# Side-chain recognition at the surface of a sulfur carrier protein

The target was the molybdopterin synthase sulfur carrier subunit from Candidatus Marsarchaeota group 2.

Target sequence: MKVTVRYFARLREMLGKSSDEFELEDSSTIMDLLNLLSTRYPNLKSAVFENDGKTLKKIYQVLVSGQHVSEPNRKLHDGDIVAILPPVAGG

Starting minibinder: DPEDESLLDLVQFLSDGVQKRAKNLPKSDKNIQKAISLLKTRKKYVVAAFKKGDKKLFKKRLTKFLKAFKAFSKLVN

Here is the predicted structure of the unmutated complex.
């Protein structure tokens, strides 16, 4: 299945891109995608993830196709758009 | 203002998601329609503050937009 990841603000600056597209196994979860991101982008791993490299720091939120998701074991579907929301920060 | 431009892009992305989700929501539900209308209004306020270059107002209105989006998301879950 194909999943799109959108990056905003600090994350876009760190990665130098506004989006990625990934081909995932049909049973993949949000946790699987987050682990892939942390493995592919070391600067993202150090900045956004807890020390385990698998869990987002609590100040970040995940949206899947426009809905907040609190469960990292939620399955993804073909055409899903995942956004990682940065914390609200002053400029 | 690269950070502010990226945050405006986030507002547009969320607004587009709301509009897409709204196609499958009951149009007779007044609470849902009021929430959608509020989001459209607050998006306009964020855009206006960005165009003025008023960073304080932009941040304040961005926070209000994001709160309305979270309320919408909870309402339609």
């Amino acid at each position: 299945m194909k999943v799109t990841v959108r990056y905003f603000a600090r994350l876009r600056e760190m990665l130098g891109k506004s989006s990625d597209e990934f081909e995932l196994e049909d049973s993949s979860t949000i946790m699987d995608l987050l682990n892939l991101l942390s493995t592919r982008y070391p600067n993202l791993k150090s900045a956004v993830f807890e020390n385990d490299g698998k869990t987002l720091k609590k100040i970040y939120q995940v949206l899947v196709s426009g809905q907040h998701v609190s469960e990292p074991n939620r399955k993804l579907h073909d055409g899903d758009i995942v956004a990682i929301l940065p914390p609200v920060a002053g400029g | 203002d690269p950070e502010d431009e990226s945050l405006l892009d986030l507002v547009q992305f969320l607004s587009d998601g709301v509009q897409k989700r709204a196609k499958n929501l009951p149009k007779s539900d007044k609470n849902i329609q009021k929430a959608i209308s509020l989001l459209k209004t607050r998006k306009k306020y964020v855009v206006a503050a960005f165009k003025k270059g008023d960073k304080k107002l932009f941040k304040k209105r961005l926070t209000k937009f994001l709160k309305a989006f979270k309320a919408f998301s909870k309402l339609v879950n």

All structures and outcomes described here come from computation, and no affinity was measured.

## 1. V76T

V76T ranked better than the starting design and became the baseline. Near the end of binder helix 3, valine had made no lasting contact, whereas threonine grazed target Q67. Binder R21 also settled against Q67. A small polar side chain may suit this polar loop.

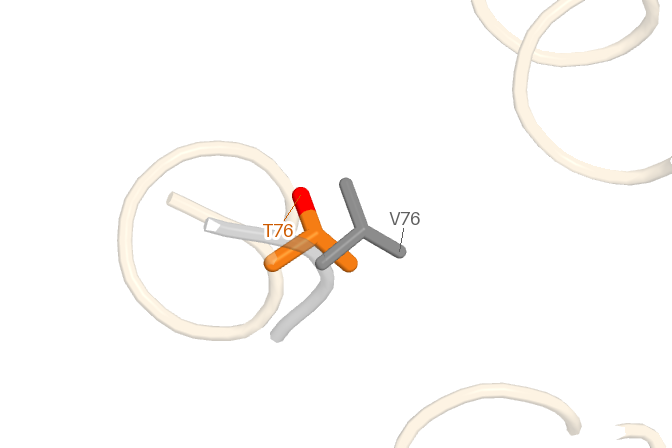
V76T, with no target residue near enough to draw; close-ups show old side chains in gray, new ones in orange and target residues in blue. The close-ups each come from a single predicted structure, whose polar contacts are dashed; the text follows the consensus of the predictions, so the two can differ.

## 2. L10G + T63D

Predicted affinity decreased sharply with L10G + T63D, and no reliable complex emerged. In binder helix 1, L10 had rested against target F8 and L85, while T63 in helix 3 had brushed target V88. Glycine probably left a hydrophobic gap, although a charge near V88 could also have hurt.

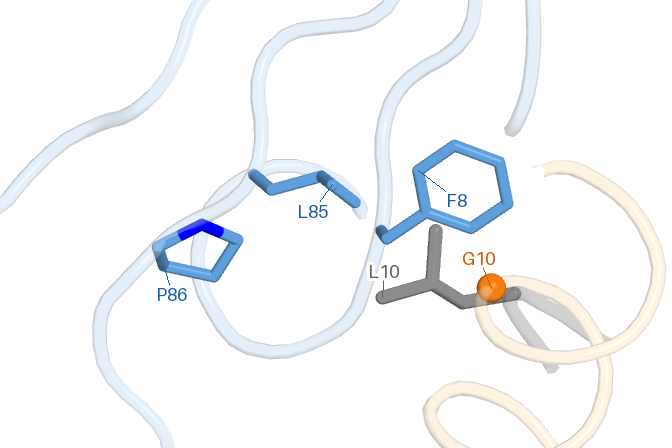
L10G beside target F8, L85 and P86.

## 3. D9N + S73T

D9N + S73T came out behind in the prediction. Binder D9 had formed salt bridges with target R6 and R12, but neutral asparagine only skimmed target F8. Threonine at binder position 73 still touched target H68, without serine's hydrogen bonds to its backbone and side chain. Either polar loss could explain the decline.

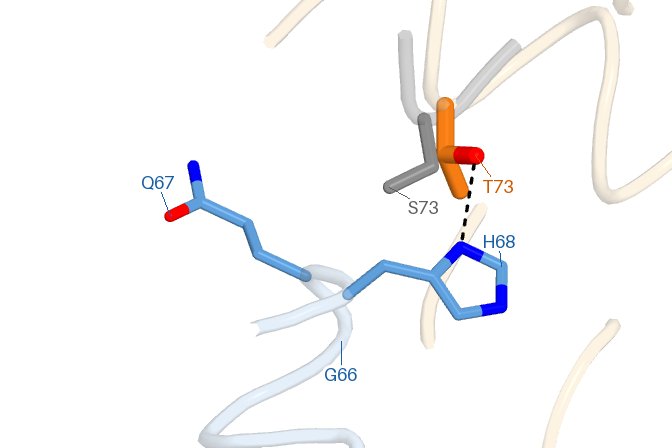
S73T beside target G66, Q67 and H68.

## 4. L10I + R21H + K70H

The calculation disfavored L10I + R21H + K70H. Isoleucine retained leucine's contacts with target F8 and L85, H21 lost touch with target Q67, and position 70 traded contact with target H68 for a hydrogen bond to target Q61. Binder D9 also lost its bridge to target R6. No single replacement could be blamed.

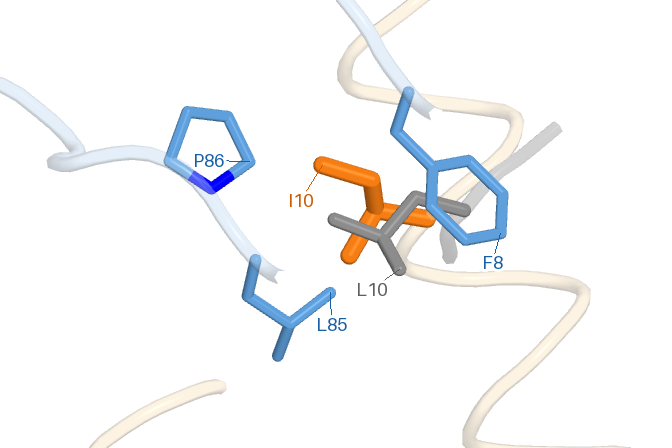
L10I beside target F8, L85 and P86.

## 5. D9L + F13D + S73M

D9L + F13D + S73M ranked far worse, with no dependable binding pose. Binder F13 had lain against target R6, F8, I81 and A83, a largely nonpolar patch likely to suit aspartate poorly. The mutant also gave up the charge of D9 and the hydroxyl of S73, so several causes were plausible.

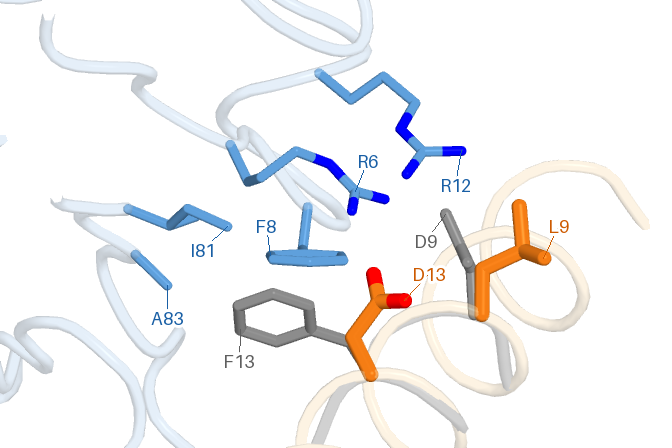
F13D and D9L laid onto the earlier design's pose, with target R6, F8, R12, I81 and A83.

## 6. E3S + R21P

For E3S + R21P, predicted affinity was lower and the pose shifted. Binder position 3 exchanged contact with target A9 for a backbone hydrogen bond to target E13, while P21 lost the contact with target Q67. Proline may have distorted helix 1, though its effect was not isolated.

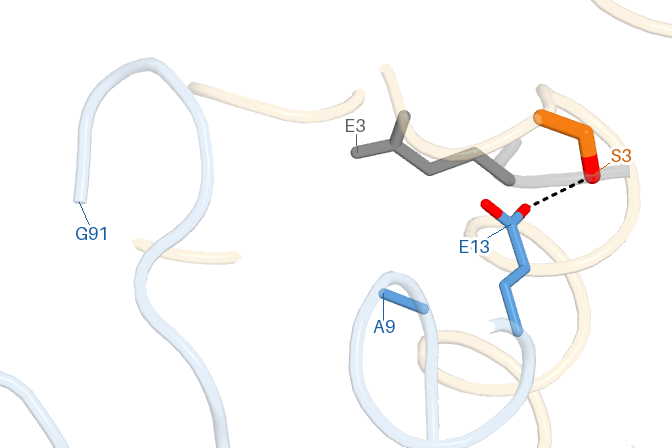
E3S beside target A9, E13 and G91.

## 7. L10M + F69H

L10M + F69H came out ahead in the prediction, and both replacements entered the baseline. Flexible methionine kept the contacts with target F8 and L85. In helix 3, F69 had leaned on target L63 and H68, whereas histidine hydrogen-bonded to H68. Either replacement might have helped, and the gain came despite binder D9 losing its contacts with target R6 and F8.

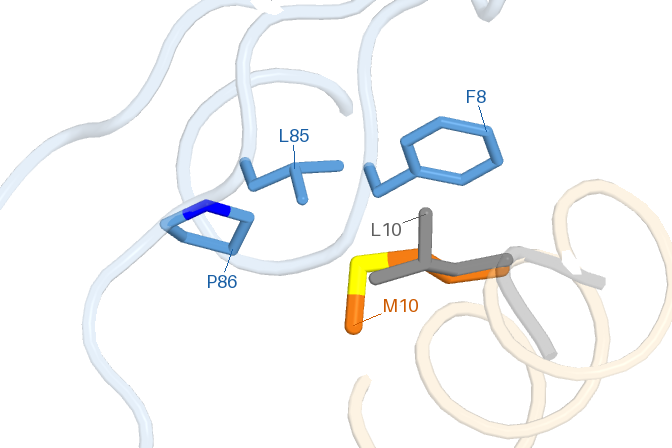
L10M beside target F8, L85 and P86.

## 8. L7K + M10F

The calculation strongly disfavored L7K + M10F. Lysine preserved binder L7's contact with target A9 but not with target V88. Phenylalanine still met target F8 and L85, although its rigid ring may have fitted less well than methionine. Recovery of the bridge from binder D9 to target R6 did not compensate.

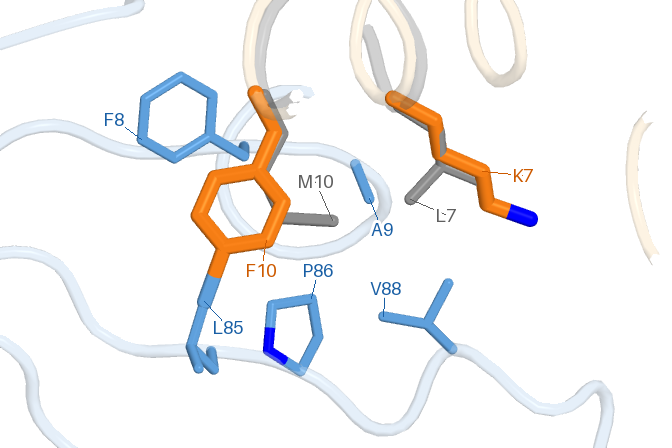
M10F and L7K among target F8, A9, L85, P86 and V88.

## 9. M10Y

With M10Y alone, predicted affinity was much lower. Tyrosine also reached target F8 and L85, but binder E3 lost contact with target A9, and binder H69 lost its hydrogen bond to target H68. Together with the previous mutant, this suggested that an aromatic ring was too bulky or rigid here.

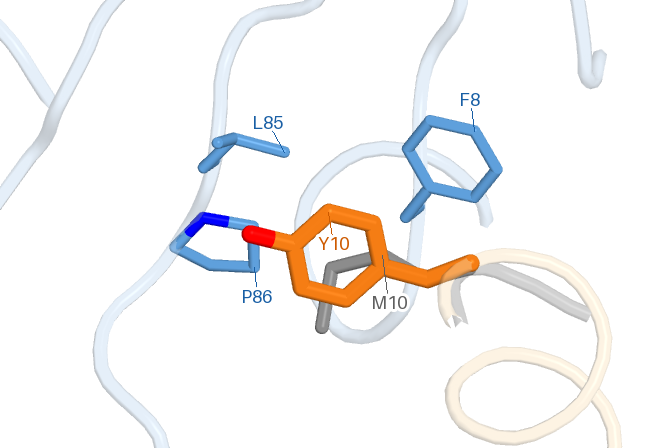
M10Y beside target F8, L85 and P86.

## 10. E3I + R21H

E3I + R21H left the ranking essentially unchanged, and the baseline was kept. The binder lost the contacts of E3 with target A9 and of R21 with target Q67, while its D9 regained the bridge to target R6. The lost contacts apparently mattered little, unless the changes offset one another.

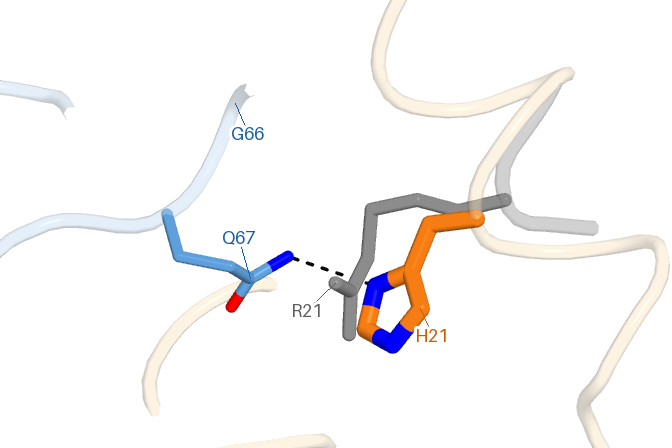
R21H beside target G66 and Q67.

## 11. G17M

Predicted affinity increased with G17M, which was carried forward. Glycine in binder helix 1 had made no stable contact, whereas methionine reached target loop residues S65 and G66. The longer side chain probably filled unused space, and replacing glycine may also have steadied the helix.

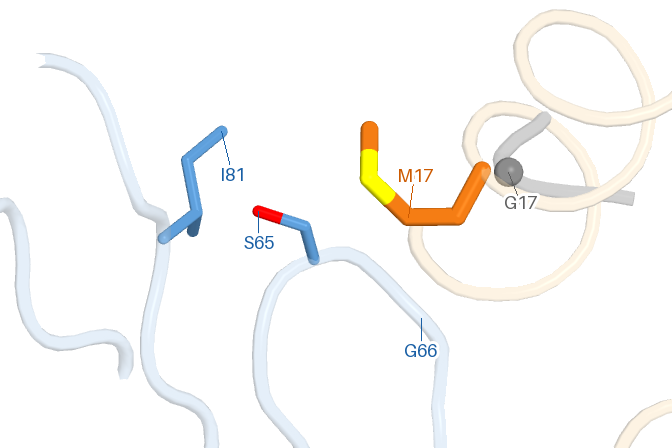
G17M beside target S65, G66 and I81.

## 12. L14K + R21K

L14K + R21K fell far behind in the prediction and yielded no credible pose. Binder L14 had sat lightly against target L63 and L85, and R21 against target Q67. Since position 21 had just tolerated histidine, a charge beside the target leucines was the likelier cause.

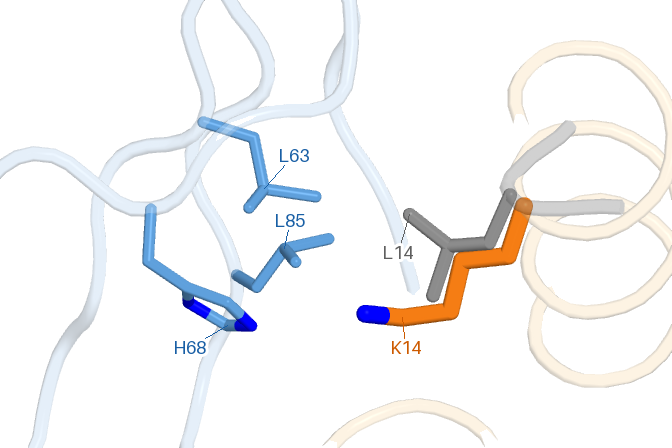
L14K beside target L63, H68 and L85.

## 13. M10K + F13H

M10K + F13H ranked far worse, and the complex could not be modelled with confidence. Binder M10 and F13 had together covered target F8, I81, A83 and L85. A charged chain and a more polar ring were presumably poor partners for this hydrophobic surface.

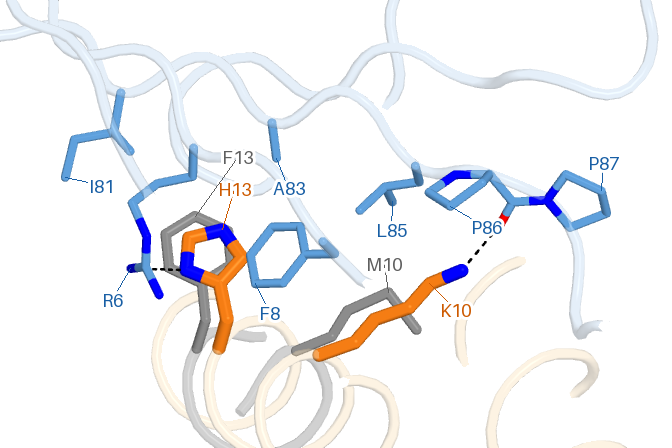
F13H and M10K among target R6, F8, I81, A83, L85, P86 and P87.

## 14. D9W

D9W lowered the predicted affinity. The binder's salt bridge to target R12 gave way to a glancing contact with target F8, and binder H69 lost its hydrogen bond to target H68. This single replacement, consistent with the earlier asparagine and leucine mutants, suggested that position 9 benefited from negative charge.

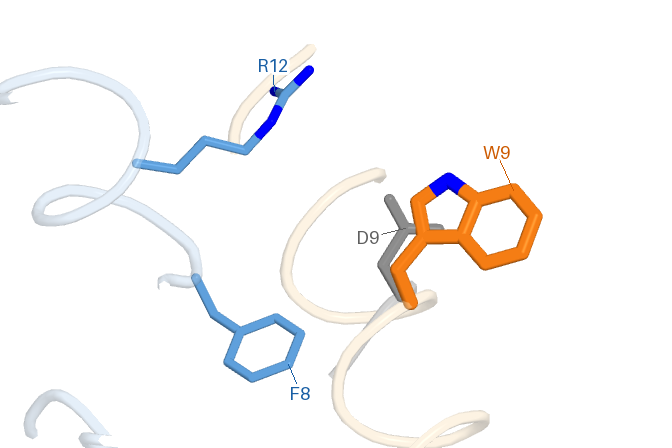
D9W beside target F8 and R12.

## 15. M10R + K70R

M10R + K70R was heavily disfavored by the calculation. Binder R10 left target F8, lay along L85, P86 and V88, and hydrogen-bonded to the P86 backbone. R70 traded contact with target H68 for a hydrogen bond to target Q61. The new bonds may not have repaid the cost of uncovering F8 and placing charge on a nonpolar surface.

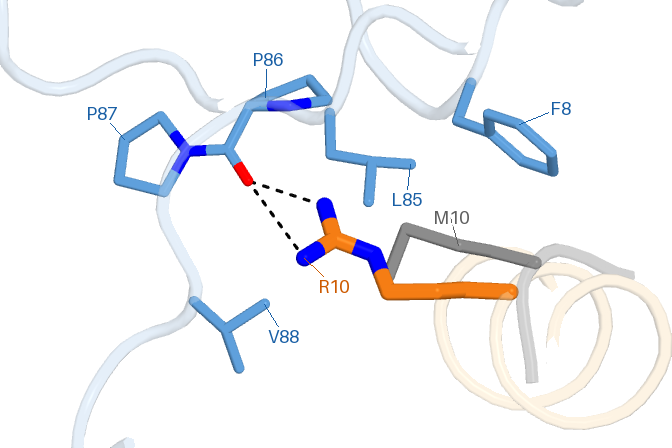
M10R among target F8, L85, P86, P87 and V88.

## 16. L14I + F72Y

L14I + F72Y ranked better and became the baseline. Isoleucine turned leucine's light contacts into firmer packing against target L63, which binder H69 now touched as well. Tyrosine in helix 3 brushed target Q67, where phenylalanine had made no persistent contact. Either the closer hydrophobic fit or the added hydroxyl could have contributed.

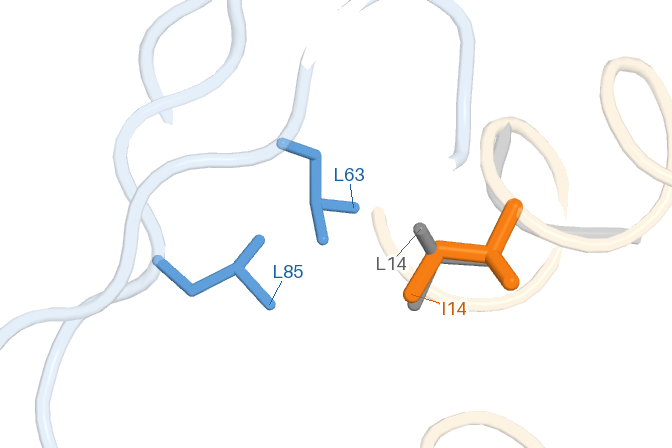
L14I beside target L63 and L85.

## 17. D1S + E3K + D4N

Predicted affinity was higher with D1S + E3K + D4N, and all three replacements were retained. None of the original residues had held a target contact in the baseline. Afterward, only K3 grazed target A9, while binder M10 extended to target P86. These small changes did not clearly explain the gain, though reduced negative charge at the N-terminus may have helped.

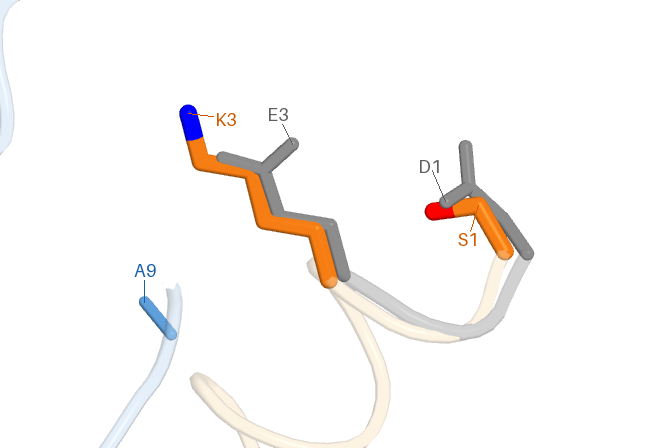
E3K and D1S with target A9.

## 18. Y72N

Y72N came out behind in the prediction. The shorter asparagine lost tyrosine's light contact with target Q67. Binder S73 also lost its backbone hydrogen bond to Q67, although binder R21 gained a hydrogen bond to that residue. The larger ring may have helped position helix 3 against the target loop.

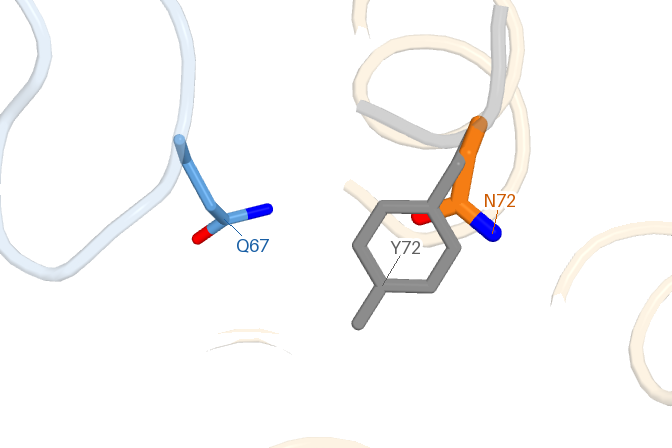
Y72N beside target Q67.

## The final design

Mutant 17 was the best overall, ranking far better than the start and having a confidently predicted interface. It carried D1S + E3K + D4N + L10M + L14I + G17M + F69H + F72Y + V76T.

Final minibinder: SPKNESLLDMVQFISDMVQKRAKNLPKSDKNIQKAISLLKTRKKYVVAAFKKGDKKLFKKRLTKFLKAHKAYSKLTN

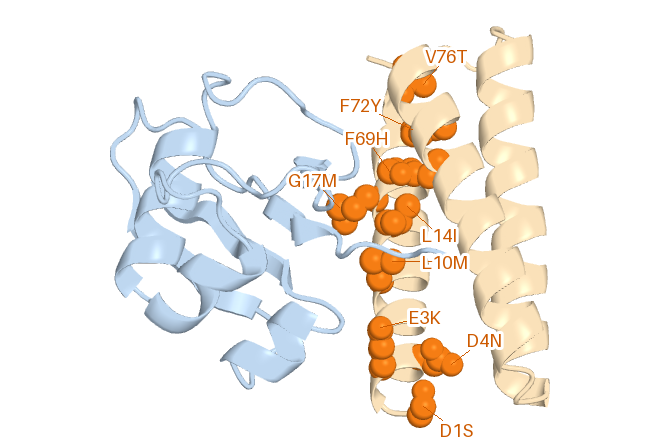
The whole final complex, with the target in pale blue, the binder in pale orange and side chains that differ from the start as orange spheres.

## What the predictions favored

The calculations favored a hydrophobic face on binder helix 1: flexible M10 against target F8, L85 and P86, aromatic F13 over target R6, F8, I81 and A83, aliphatic I14 against target L63, and long M17 reaching target S65, G66 and I81. Beside this face, they favored an acidic residue at binder position 9, opposite target R12 and R6.

On helix 3, the best design placed hydrogen-bonding H69, S73 and T76 along the target loop from G66 to H68, with tyrosine preferred to asparagine at position 72. Binder L62 and L66 covered target V88 but were never varied.

The predictions argued against aromatic rings at binder position 10, charged residues at 10, 13 or 14, and loss of the charge at 9. Mutants with glycine at 10, histidine at 13, proline at 21 or loss of serine at 73 also ranked worse. Most of these lessons came from combined replacements, and the firmest were those tested alone: V76T and G17M were favored, while M10Y, D9W and Y72N were disfavored.